# A nanobody against dimethyladenosine transferase

The target was dimethyladenosine transferase from Actinomycetota.

Target sequence: MAKPTQRSVSVERLIAAPAEKIFAVLTDPRRHCEIDGSGTLARLTTSNAPLTLGSTFSMRIKVGVSYTVKNRVLEFEENRLITWAHWQGQRWSYQLEPQPGGATLVRETFDWSTAKLPRSVELIGAHRKNVPNMEKTLERLAALVEAPADGD

Starting nanobody, numbered sequentially along the chain: QLQLVESGGGLVQAGGSLRLSCTASGFTFRMGWFRQGPGKEREFVASISRSGFFTNYADSVKGRFTISRDNAKNTLYLQMNSLKSEDTAVYYCAAVEYTSGRPVAYDDAYDYWGKGTRVTVSS

A model of the two together, with the target as the first chain:
Amino acid sequence: MAKPTQRSVSVERLIAAPAEKIFAVLTDPRRHCEIDGSGTLARLTTSNAPLTLGSTFSMRIKVGVSYTVKNRVLEFEENRLITWAHWQGQRWSYQLEPQPGGATLVRETFDWSTAKLPRSVELIGAHRKNVPNMEKTLERLAALVEAPADGD
Amino acid sequence: QLQLVESGGGLVQAGGSLRLSCTASGFTFRMGWFRQGPGKEREFVASISRSGFFTNYADSVKGRFTISRDNAKNTLYLQMNSLKSEDTAVYYCAAVEYTSGRPVAYDDAYDYWGKGTRVTVSS
């Protein structure tokens, strides 16, 4: 299996929905628990929906013990890009590229080159553990936005 | 069945340039380049989305290599500049017709592979 040589990892999925529908979920932190592939995101504790550049939001994480994580949106392009940073500096990004025929290519990136302690992220193996969680997040995002509503 | 045929490999002196091509026999979505040097595991070099909007590069080649594609010709390119001896490898073209979720730098994210083209960089 090829290994990237940088402190980031990206997964991509083609999602059969328009970019604006996908982006609406990503900019609504109340929906993040629905798509969270880690199983640790317990609830939103503060909200500035919809998210825009400079927005903050906080999430309760439960991994045996509970603690609160604060995020800030650092990059934002409507229906194209949203990046938020964990208070310790690692970043999560979603990039959206509309495709002919109405589908959207979505790239999710975890970047720990910007973390305060990137070697600590590597020592605990979080960068490797995040890959299956990122894959599951895109799978859940696709299921959420591709599903026809009952009665529609 | 989709087929990928690489060309453009050869012998080049360090500091030189080379352009690899890969022609696909049909529709491709994401395409990429991988390489395997002597005694090494196959490693990711670069990837590109169908529109060219999303690209990704291994750090070892960033700034020296440029991936591009011409969808009218079903052809993928890798422009390799400032070549180093550590760039010596067999270079493989890879493609997927549709994708769901695997990391773009992982070789199991690609369904179709060319036979490879050899690049040798001499000092």
């Amino acid at each position: 299996m090829a290994k990237p040589t940088q402190r980031s990892v990206s997964v991509e999925r083609l999602i059969a929905a328009p970019a604006e529908k996908i982006f609406a979920v990503l900019t609504d932190p109340r929906r993040h628990c629905e798509i969270d592939g880690s199983g640790t995101l317990a609830r939103l504790t503060t909200s500035n929906a919809p998210l825009t550049l400079g927005s903050t939001f906080s999430m309760r994480i439960k991994v045996g013990v509970s603690y609160t994580v604060k995020n800030r949106v650092l990059e934002f392009e409507e229906n194209r890009l949203i990046t938020w940073a964990h208070w310790q500096g690692q970043r999560w990004s979603y990039q959206l590229e509309p495709q002919p025929g109405g589908a959207t290519l979505v790239r999710e990136t975890f970047d720990w080159s910007t973390a305060k302690l990137p070697r600590s992220v590597e020592l605990i193996g979080a960068h490797r553990k995040n890959v299956p969680n990122m894959e599951k997040t895109l799978e859940r995002l696709a299921a959420l936005v591709e599903a026809p509503a009952d009665g529609d | 069945q989709l087929q990928l045929v690489e060309s453009g490999g050869g012998l080049v002196q360090a500091g030189g340039s080379l352009r690899l091509s890969c022609t696909a026999s049909g529709f491709t979505f994401r395409m990429g380049w991988f390489r395997q040097g002597p005694g090494k595991e196959r490693e990711f070099v670069a990837s590109i989305s169908r529109s060219g909007f999303f690209t990704n590069y291994a750090d070892s080649v960033k700034g020296r290599f440029t991936i591009s594609r011409d969808n009218a010709k079903n052809t993928l390119y890798l422009q390799m500049n400032s070549l180093k001896s550590e760039d010596t490898a067999v270079y493989y073209c890879a493609a997927v017709e549709y994708t769901s979720g695997r990391p773009v730098a992982y070789d199991d994210a690609y369904d179709y592979w060319g036979k490879g083209t050899r690049v040798t960089v001499s000092s």

Every structure and binding effect here was computed, not measured.

## The loops facing target E97 and E12

The first candidate made two changes to the binder, F54→Y/S100→G, and predicted affinity was lower. F54 had nestled among target Q95, L96, E97, L105 and R107, while binder S100 only grazed target E12 and R13. The candidate could not be placed reliably on the target. Tyrosine's hydroxyl may have crowded a snug site, or glycine may have loosened its loop. The starting design remained the reference, the one to beat.

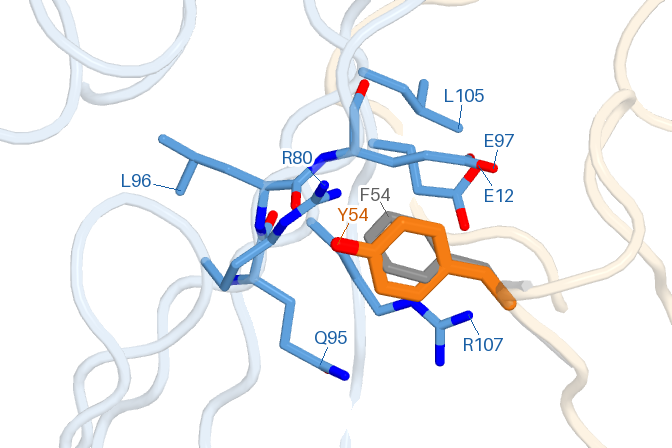
F54→Y laid onto the earlier pose near target Q95, L96, E97, L105 and R107, with the old side chain gray, the new one orange and the target blue. Each close-up shows one of several predicted models, with close polar atoms joined by dashes; the description keeps to bonds found in a majority of the models.

Next door, F53→P weakened the modelled interaction. The phenylalanine had rested against target E97, and with proline no dependable arrangement emerged. Proline restricts the backbone and has no amide hydrogen to donate, so it may have distorted the loop facing that glutamate.

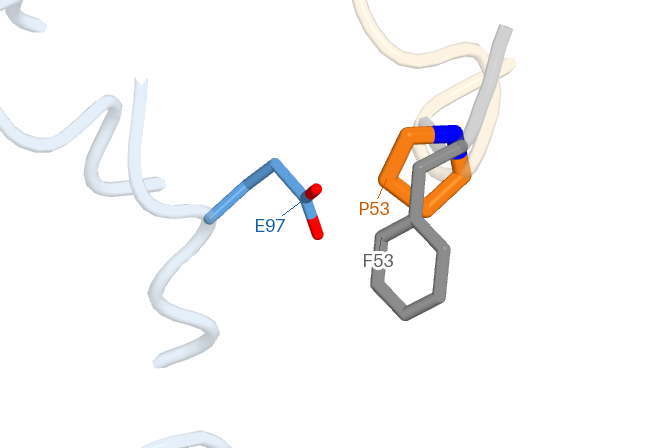
F53→P beside target E97.

What about G101→W, in another loop? Predicted affinity came out lower. Binder G101 had formed a backbone-to-backbone hydrogen bond with E12, on a target strand. Such pairing brings two chains close together, and tryptophan probably needed more room than was available, although its placement was too uncertain to show this.

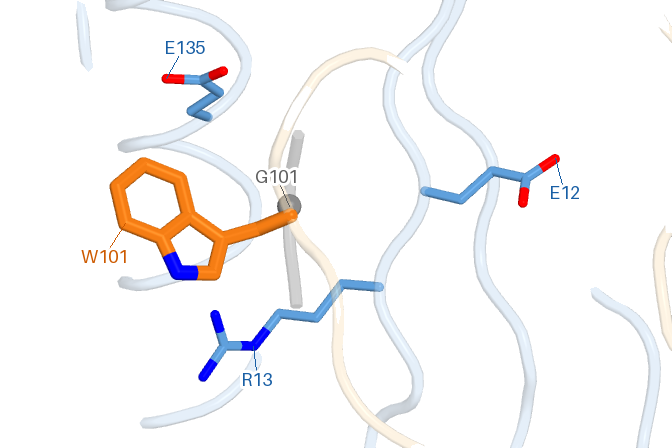
G101→W with target E12, R13 and E135.

With F29→V/N56→D/S100→T, the modelled interaction got stronger. V29 kept phenylalanine's contact with target L105 and exchanged L14 for Q99. N56 had only brushed target S10 and R107, whereas D56 formed a salt bridge with R107, despite lying near the negative E12. T100 turned a glancing contact into a backbone hydrogen bond to target R13.

Elsewhere, binder Y98 settled against target L14, binder T55 lost its hydrogen bond to target R107, and binder R30 drew near that arginine's like charge. The new salt bridge was a plausible contributor, but the three changes arrived together and shared the credit. All were carried into the new reference.

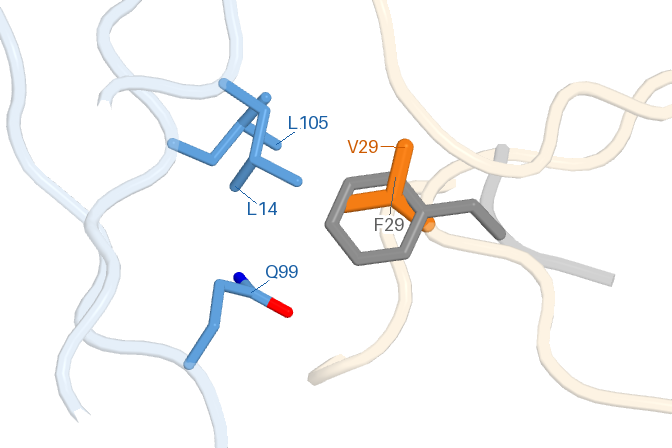
F29→V among target L14, Q99 and L105.

## The target's E97 strand and E135 helix

The pair F27→L/S49→D gave a much lower predicted affinity. F27 had scarcely reached target Q99, while S49 had hydrogen-bonded to target E97. The new complex was too uncertain to interpret, but replacing a hydroxyl with a carboxylate beside a glutamate could well have turned attraction into repulsion. A cost from the leucine could not be excluded.

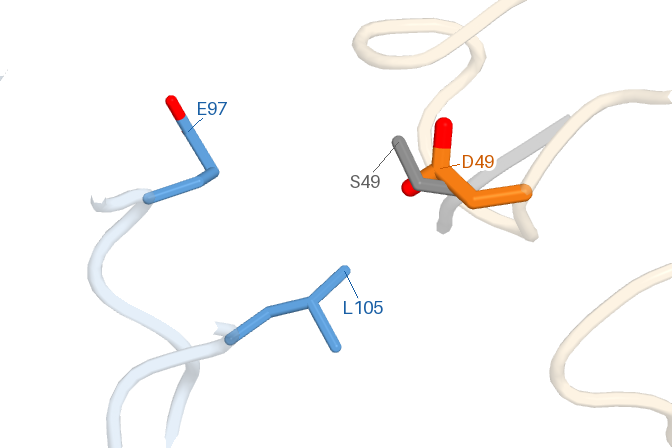
S49→D near target E97 and L105.

Then came R102→S/P103→F, and the modelled interaction became far weaker. R102 had made a salt bridge with E135 on the target helix, and P103 had fitted against target V9, V11 and V131. No trustworthy binding arrangement was found. Serine gave up both charge and reach, and phenylalanine may have been too large for the valine patch; either could have mattered.

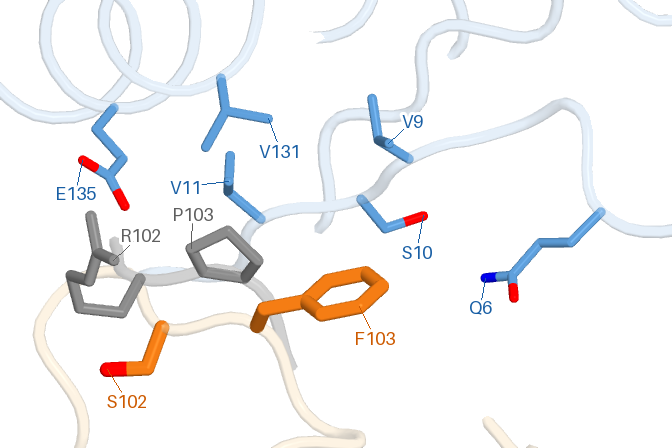
R102→S/P103→F with target V9, V11, V131 and E135.

A single change, F53→T, raised predicted affinity. In the reference, the phenylalanine made only faint contact with target E97. Threonine hydrogen-bonded to it, and binder S51 gained a backbone hydrogen bond to the same residue. A small hydroxyl-bearing side chain apparently suited this carboxylate better than a hydrophobic ring did. T53 joined the reference.

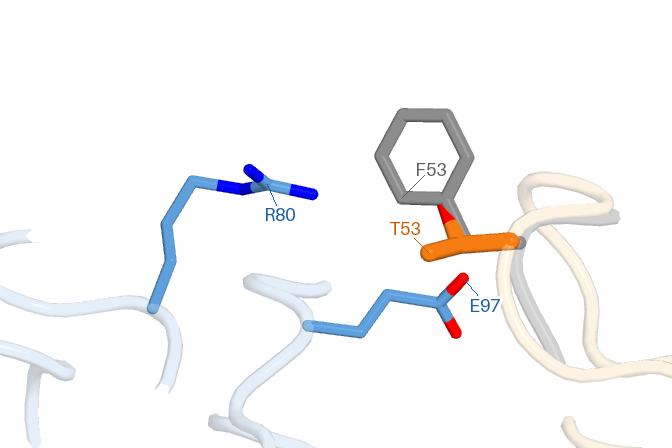
F53→T with target R80 and E97.

In the same loop, R50→Y/S51→N/T53→E left predicted affinity about the same. Y50 leaned on target P100, which arginine had barely reached, while binder F27 lost its contact there. N51 exchanged serine's side-chain hydrogen bond to target E97 for one to the backbone of P98. E53 gained a salt bridge with target R80 but brought a negative charge next to E97. Gains and losses may have cancelled, and the reference stayed as it was.

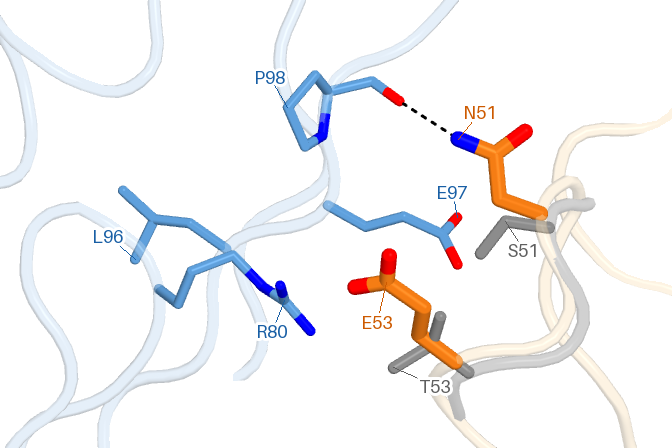
S51→N/T53→E beside target R80, L96, E97 and P98.

## The target surface from Q95 to R107

F54→Y returned, this time alone, and predicted affinity was far lower. F54 had again been lodged among target Q95, L96, E97, L105 and R107, and the tyrosine version found no convincing fit. Notice that the only difference was one hydroxyl. The likely reading was that this site, lined by leucines and the carbon stems of polar residues, had no room or no suitable partner for it.

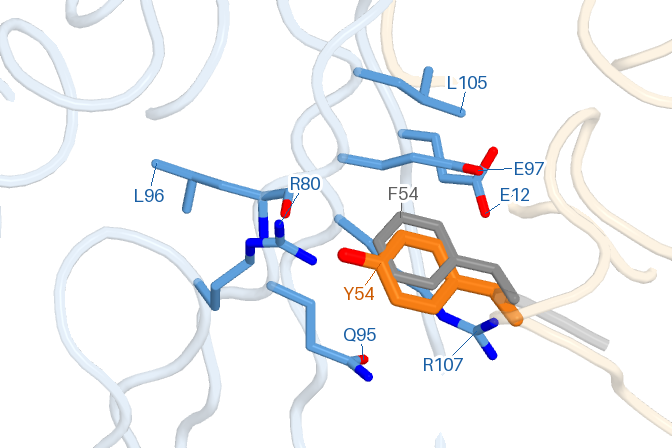
F54→Y among target Q95, L96, E97, L105 and R107.

The next candidate, S51→Y/P103→A, strengthened the modelled interaction. Y51 gave up serine's side-chain hydrogen bond to target E97, kept the backbone one, and spread across E97, Q99 and P100. A103 only skimmed target V11 and V131, where proline had packed, and binder R102 lost its salt bridge to target E135.

Meanwhile, binder R50 gained a backbone hydrogen bond to target E97, and binder T53 and R30 settled against target E97 and E12, respectively. A broader fit around E97 may have outweighed the losses at the helix, though neither change was tested alone. Both entered the reference.

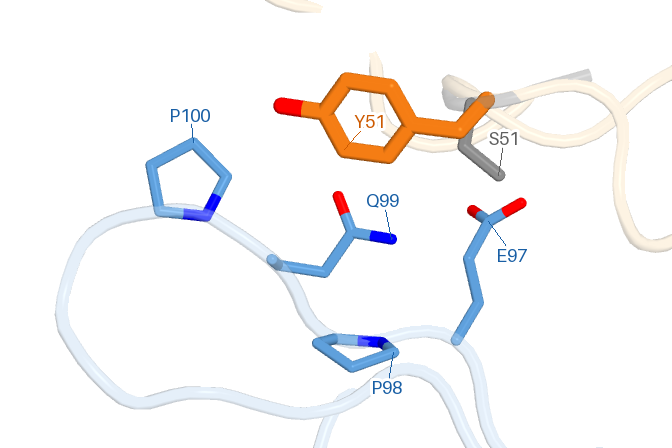
S51→Y alongside target E97, P98, Q99 and P100.

Two glycines were replaced in G52→Y/G101→D, and predicted affinity fell sharply. Both had hydrogen-bonded through their backbones, G52 to target E97 and G101 to target E12. The candidate had no reliable placement. Added side chains may have obstructed these close approaches, as suspected for tryptophan at binder position 101, and aspartate may also have been repelled by E12.

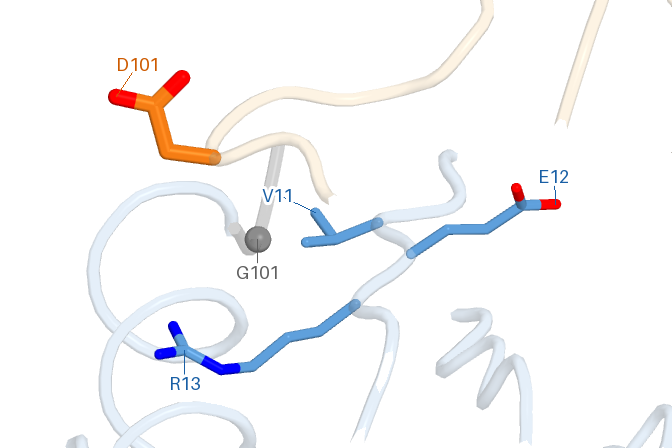
G101→D laid onto the earlier pose, with target V11, E12 and R13.

With T53→D, the modelled interaction got weaker. Aspartate formed a salt bridge to target R80, but it lost threonine's side-chain hydrogen bond to target E97 and set a like charge beside it. Binder V29 also slipped off target Q99. The salt bridge apparently did not repay these costs. Glutamate had made a similar trade here earlier, when its longer reach or its companion changes may have softened the effect.

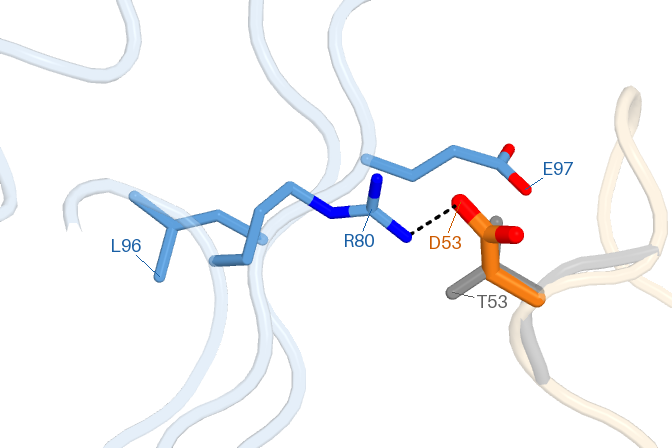
T53→D with target R80, L96 and E97.

Predicted affinity for T53→Y/F54→L/R102→Y was much lower. T53 had hydrogen-bonded to target E97, F54 had filled the site beside target L96 and L105, and R102 had paired its backbone with that of target E12. Without a credible new complex, the cause stayed open. Leucine may have filled the phenylalanine site poorly, but either tyrosine could also have interfered.

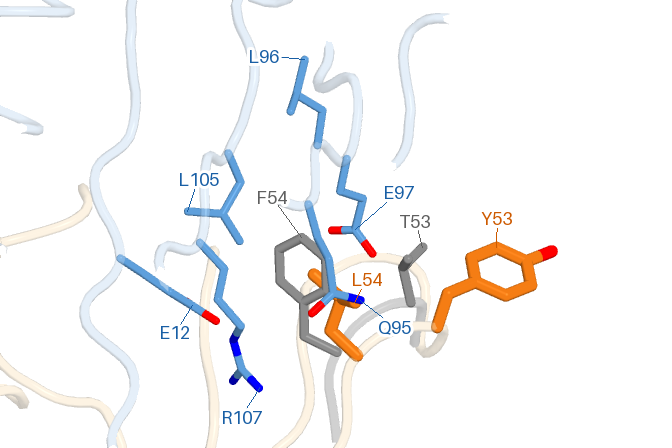
T53→Y/F54→L laid onto the earlier pose, near target Q95, L96, E97, L105 and R107.

## The target's S10–L14 strand and the edge near Q99

Under V29→T/Y98→I/T99→D, the modelled interaction grew far weaker. T29 lost valine's packing against target Q99 and L105, and I98 hardly reached target L14, where tyrosine had rested. T99 had hydrogen-bonded to the backbones of target E12 and L14; D99 lost both bonds, touched target L105, and put its charge near E12.

Contacts made by binder R30, R50 and D59 disappeared too. Poorer hydrophobic contact and disrupted strand pairing probably both contributed, though their shares could not be separated.

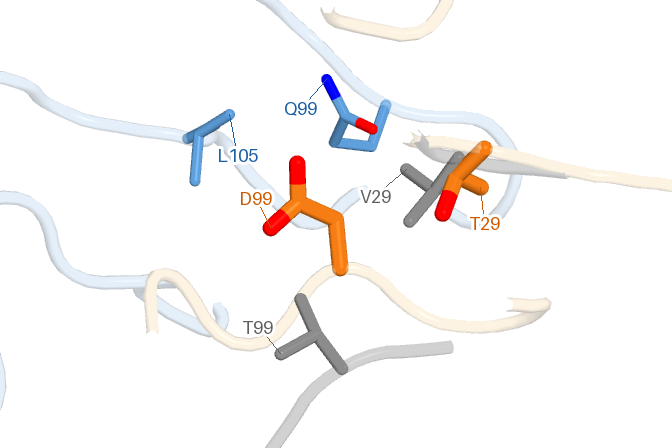
V29→T/T99→D near target Q99 and L105, with the old binder laid onto the new pose.

On its own, R50→S lowered predicted affinity. Arginine had made a backbone hydrogen bond to target E97, whereas serine hydrogen-bonded to E97 and Q99. Binder D107 also gained a bond to the backbone of target M1. These contacts did not readily explain the result. One possible cost lay nearby, where binder F27 and V29 lost their packing against target P100 and Q99.

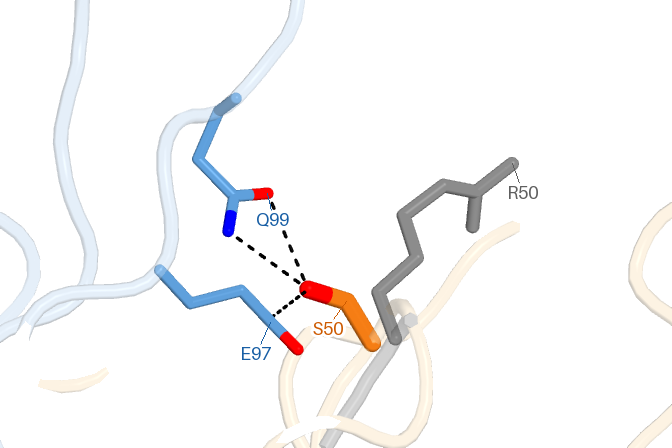
R50→S beside target E97 and Q99.

T100→S restored a starting residue, and the modelled interaction was essentially unchanged. Serine made the same backbone hydrogen bond to target R13, suggesting that threonine's methyl group mattered little here. Binder D56 moved away from the like charge of target E12, while binder D59 lost a hydrogen bond to target Q6. The reference kept T100.

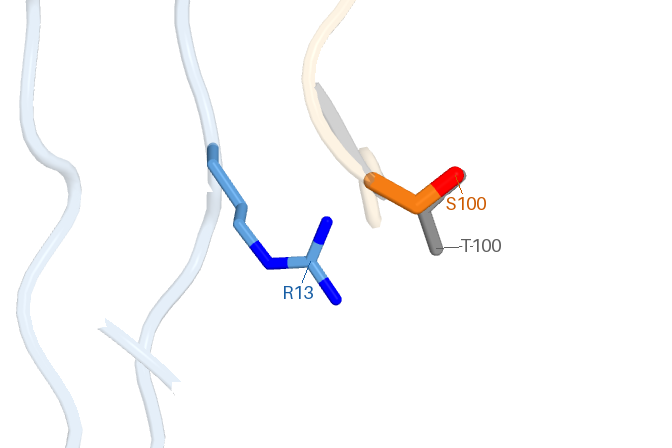
T100→S next to target R13.

Farther along that loop, V104→Y made the modelled interaction weaker. Valine had paired its backbone with target S10 and lain against E12. Tyrosine barely met either, and binder R30, F54 and D59 lost contacts with target E12, L96 and Q6, respectively. The larger ring may have pushed the loop off the strand and shifted its neighbors.

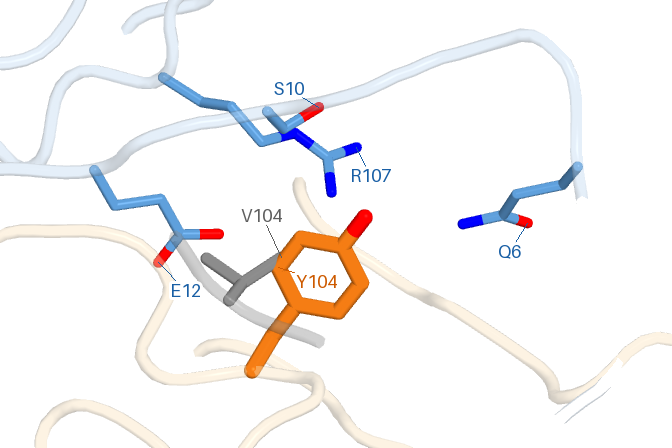
V104→Y with target Q6, S10, E12 and R107.

For R50→E/Y98→G, predicted affinity dropped steeply. R50 had offered a backbone hydrogen bond to target E97, and Y98 had covered target L14. No clear binding geometry emerged. Glutamate may have been repelled by E97, while glycine removed the ring that had lain on L14 and may have made its loop more mobile.

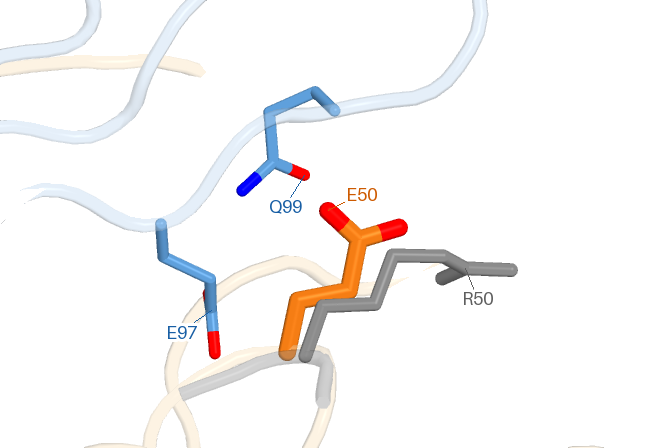
R50→E near target E97 and Q99.

## The interface as a whole

The best design was the reference established by S51→Y/P103→A, which altogether carried F29→V/S51→Y/F53→T/N56→D/S100→T/P103→A. Its predicted affinity was far higher than that of the starting nanobody, and its interface was modelled with moderate confidence.

Final sequence: QLQLVESGGGLVQAGGSLRLSCTASGFTVRMGWFRQGPGKEREFVASISRYGTFTDYADSVKGRFTISRDNAKNTLYLQMNSLKSEDTAVYYCAAVEYTTGRAVAYDDAYDYWGKGTRVTVSS

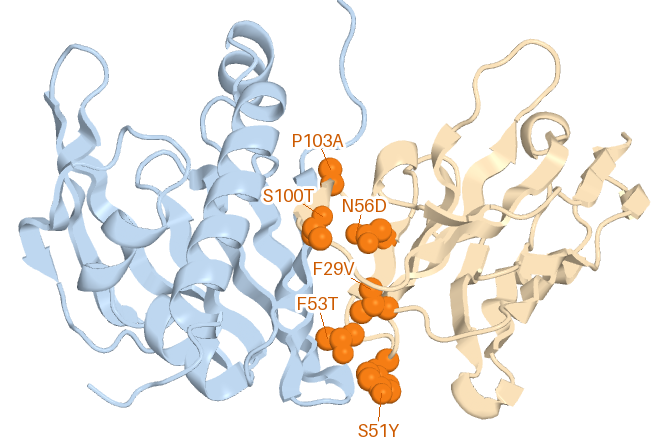
The whole final complex, with the target pale blue, the binder pale orange and side chains that differ from the start as orange spheres.

So what did this target want? Around target E97, the predictions favored a binder loop rich in hydrogen-bond donors: hydroxyls at S49 and T53, and backbone groups from R50 through T53. The favored loop also laid an aromatic Y51 across target Q99 and P100 and seated F54 beside target L96 and L105. Nearby, binder D56 and R30 supplied opposite charges for target R107 and E12.

Along the target's S10–L14 strand, the predictions favored close backbone pairing through binder positions 99 to 102 and 104, with glycine at 101, a compact valine at 104, and either serine or threonine at 100. Binder V29 and Y98 added hydrophobic contact with target L105 and L14. The salt bridge to target E135 appeared dispensable.

The predictions argued against proline or aspartate at binder position 53, tyrosine at 54, serine at 50, and bulky rings at 101 or 104. Acidic residues at 49, 50, 99 and 101, facing target E97 or E12, also looked worth avoiding, though each had been tried only alongside other changes.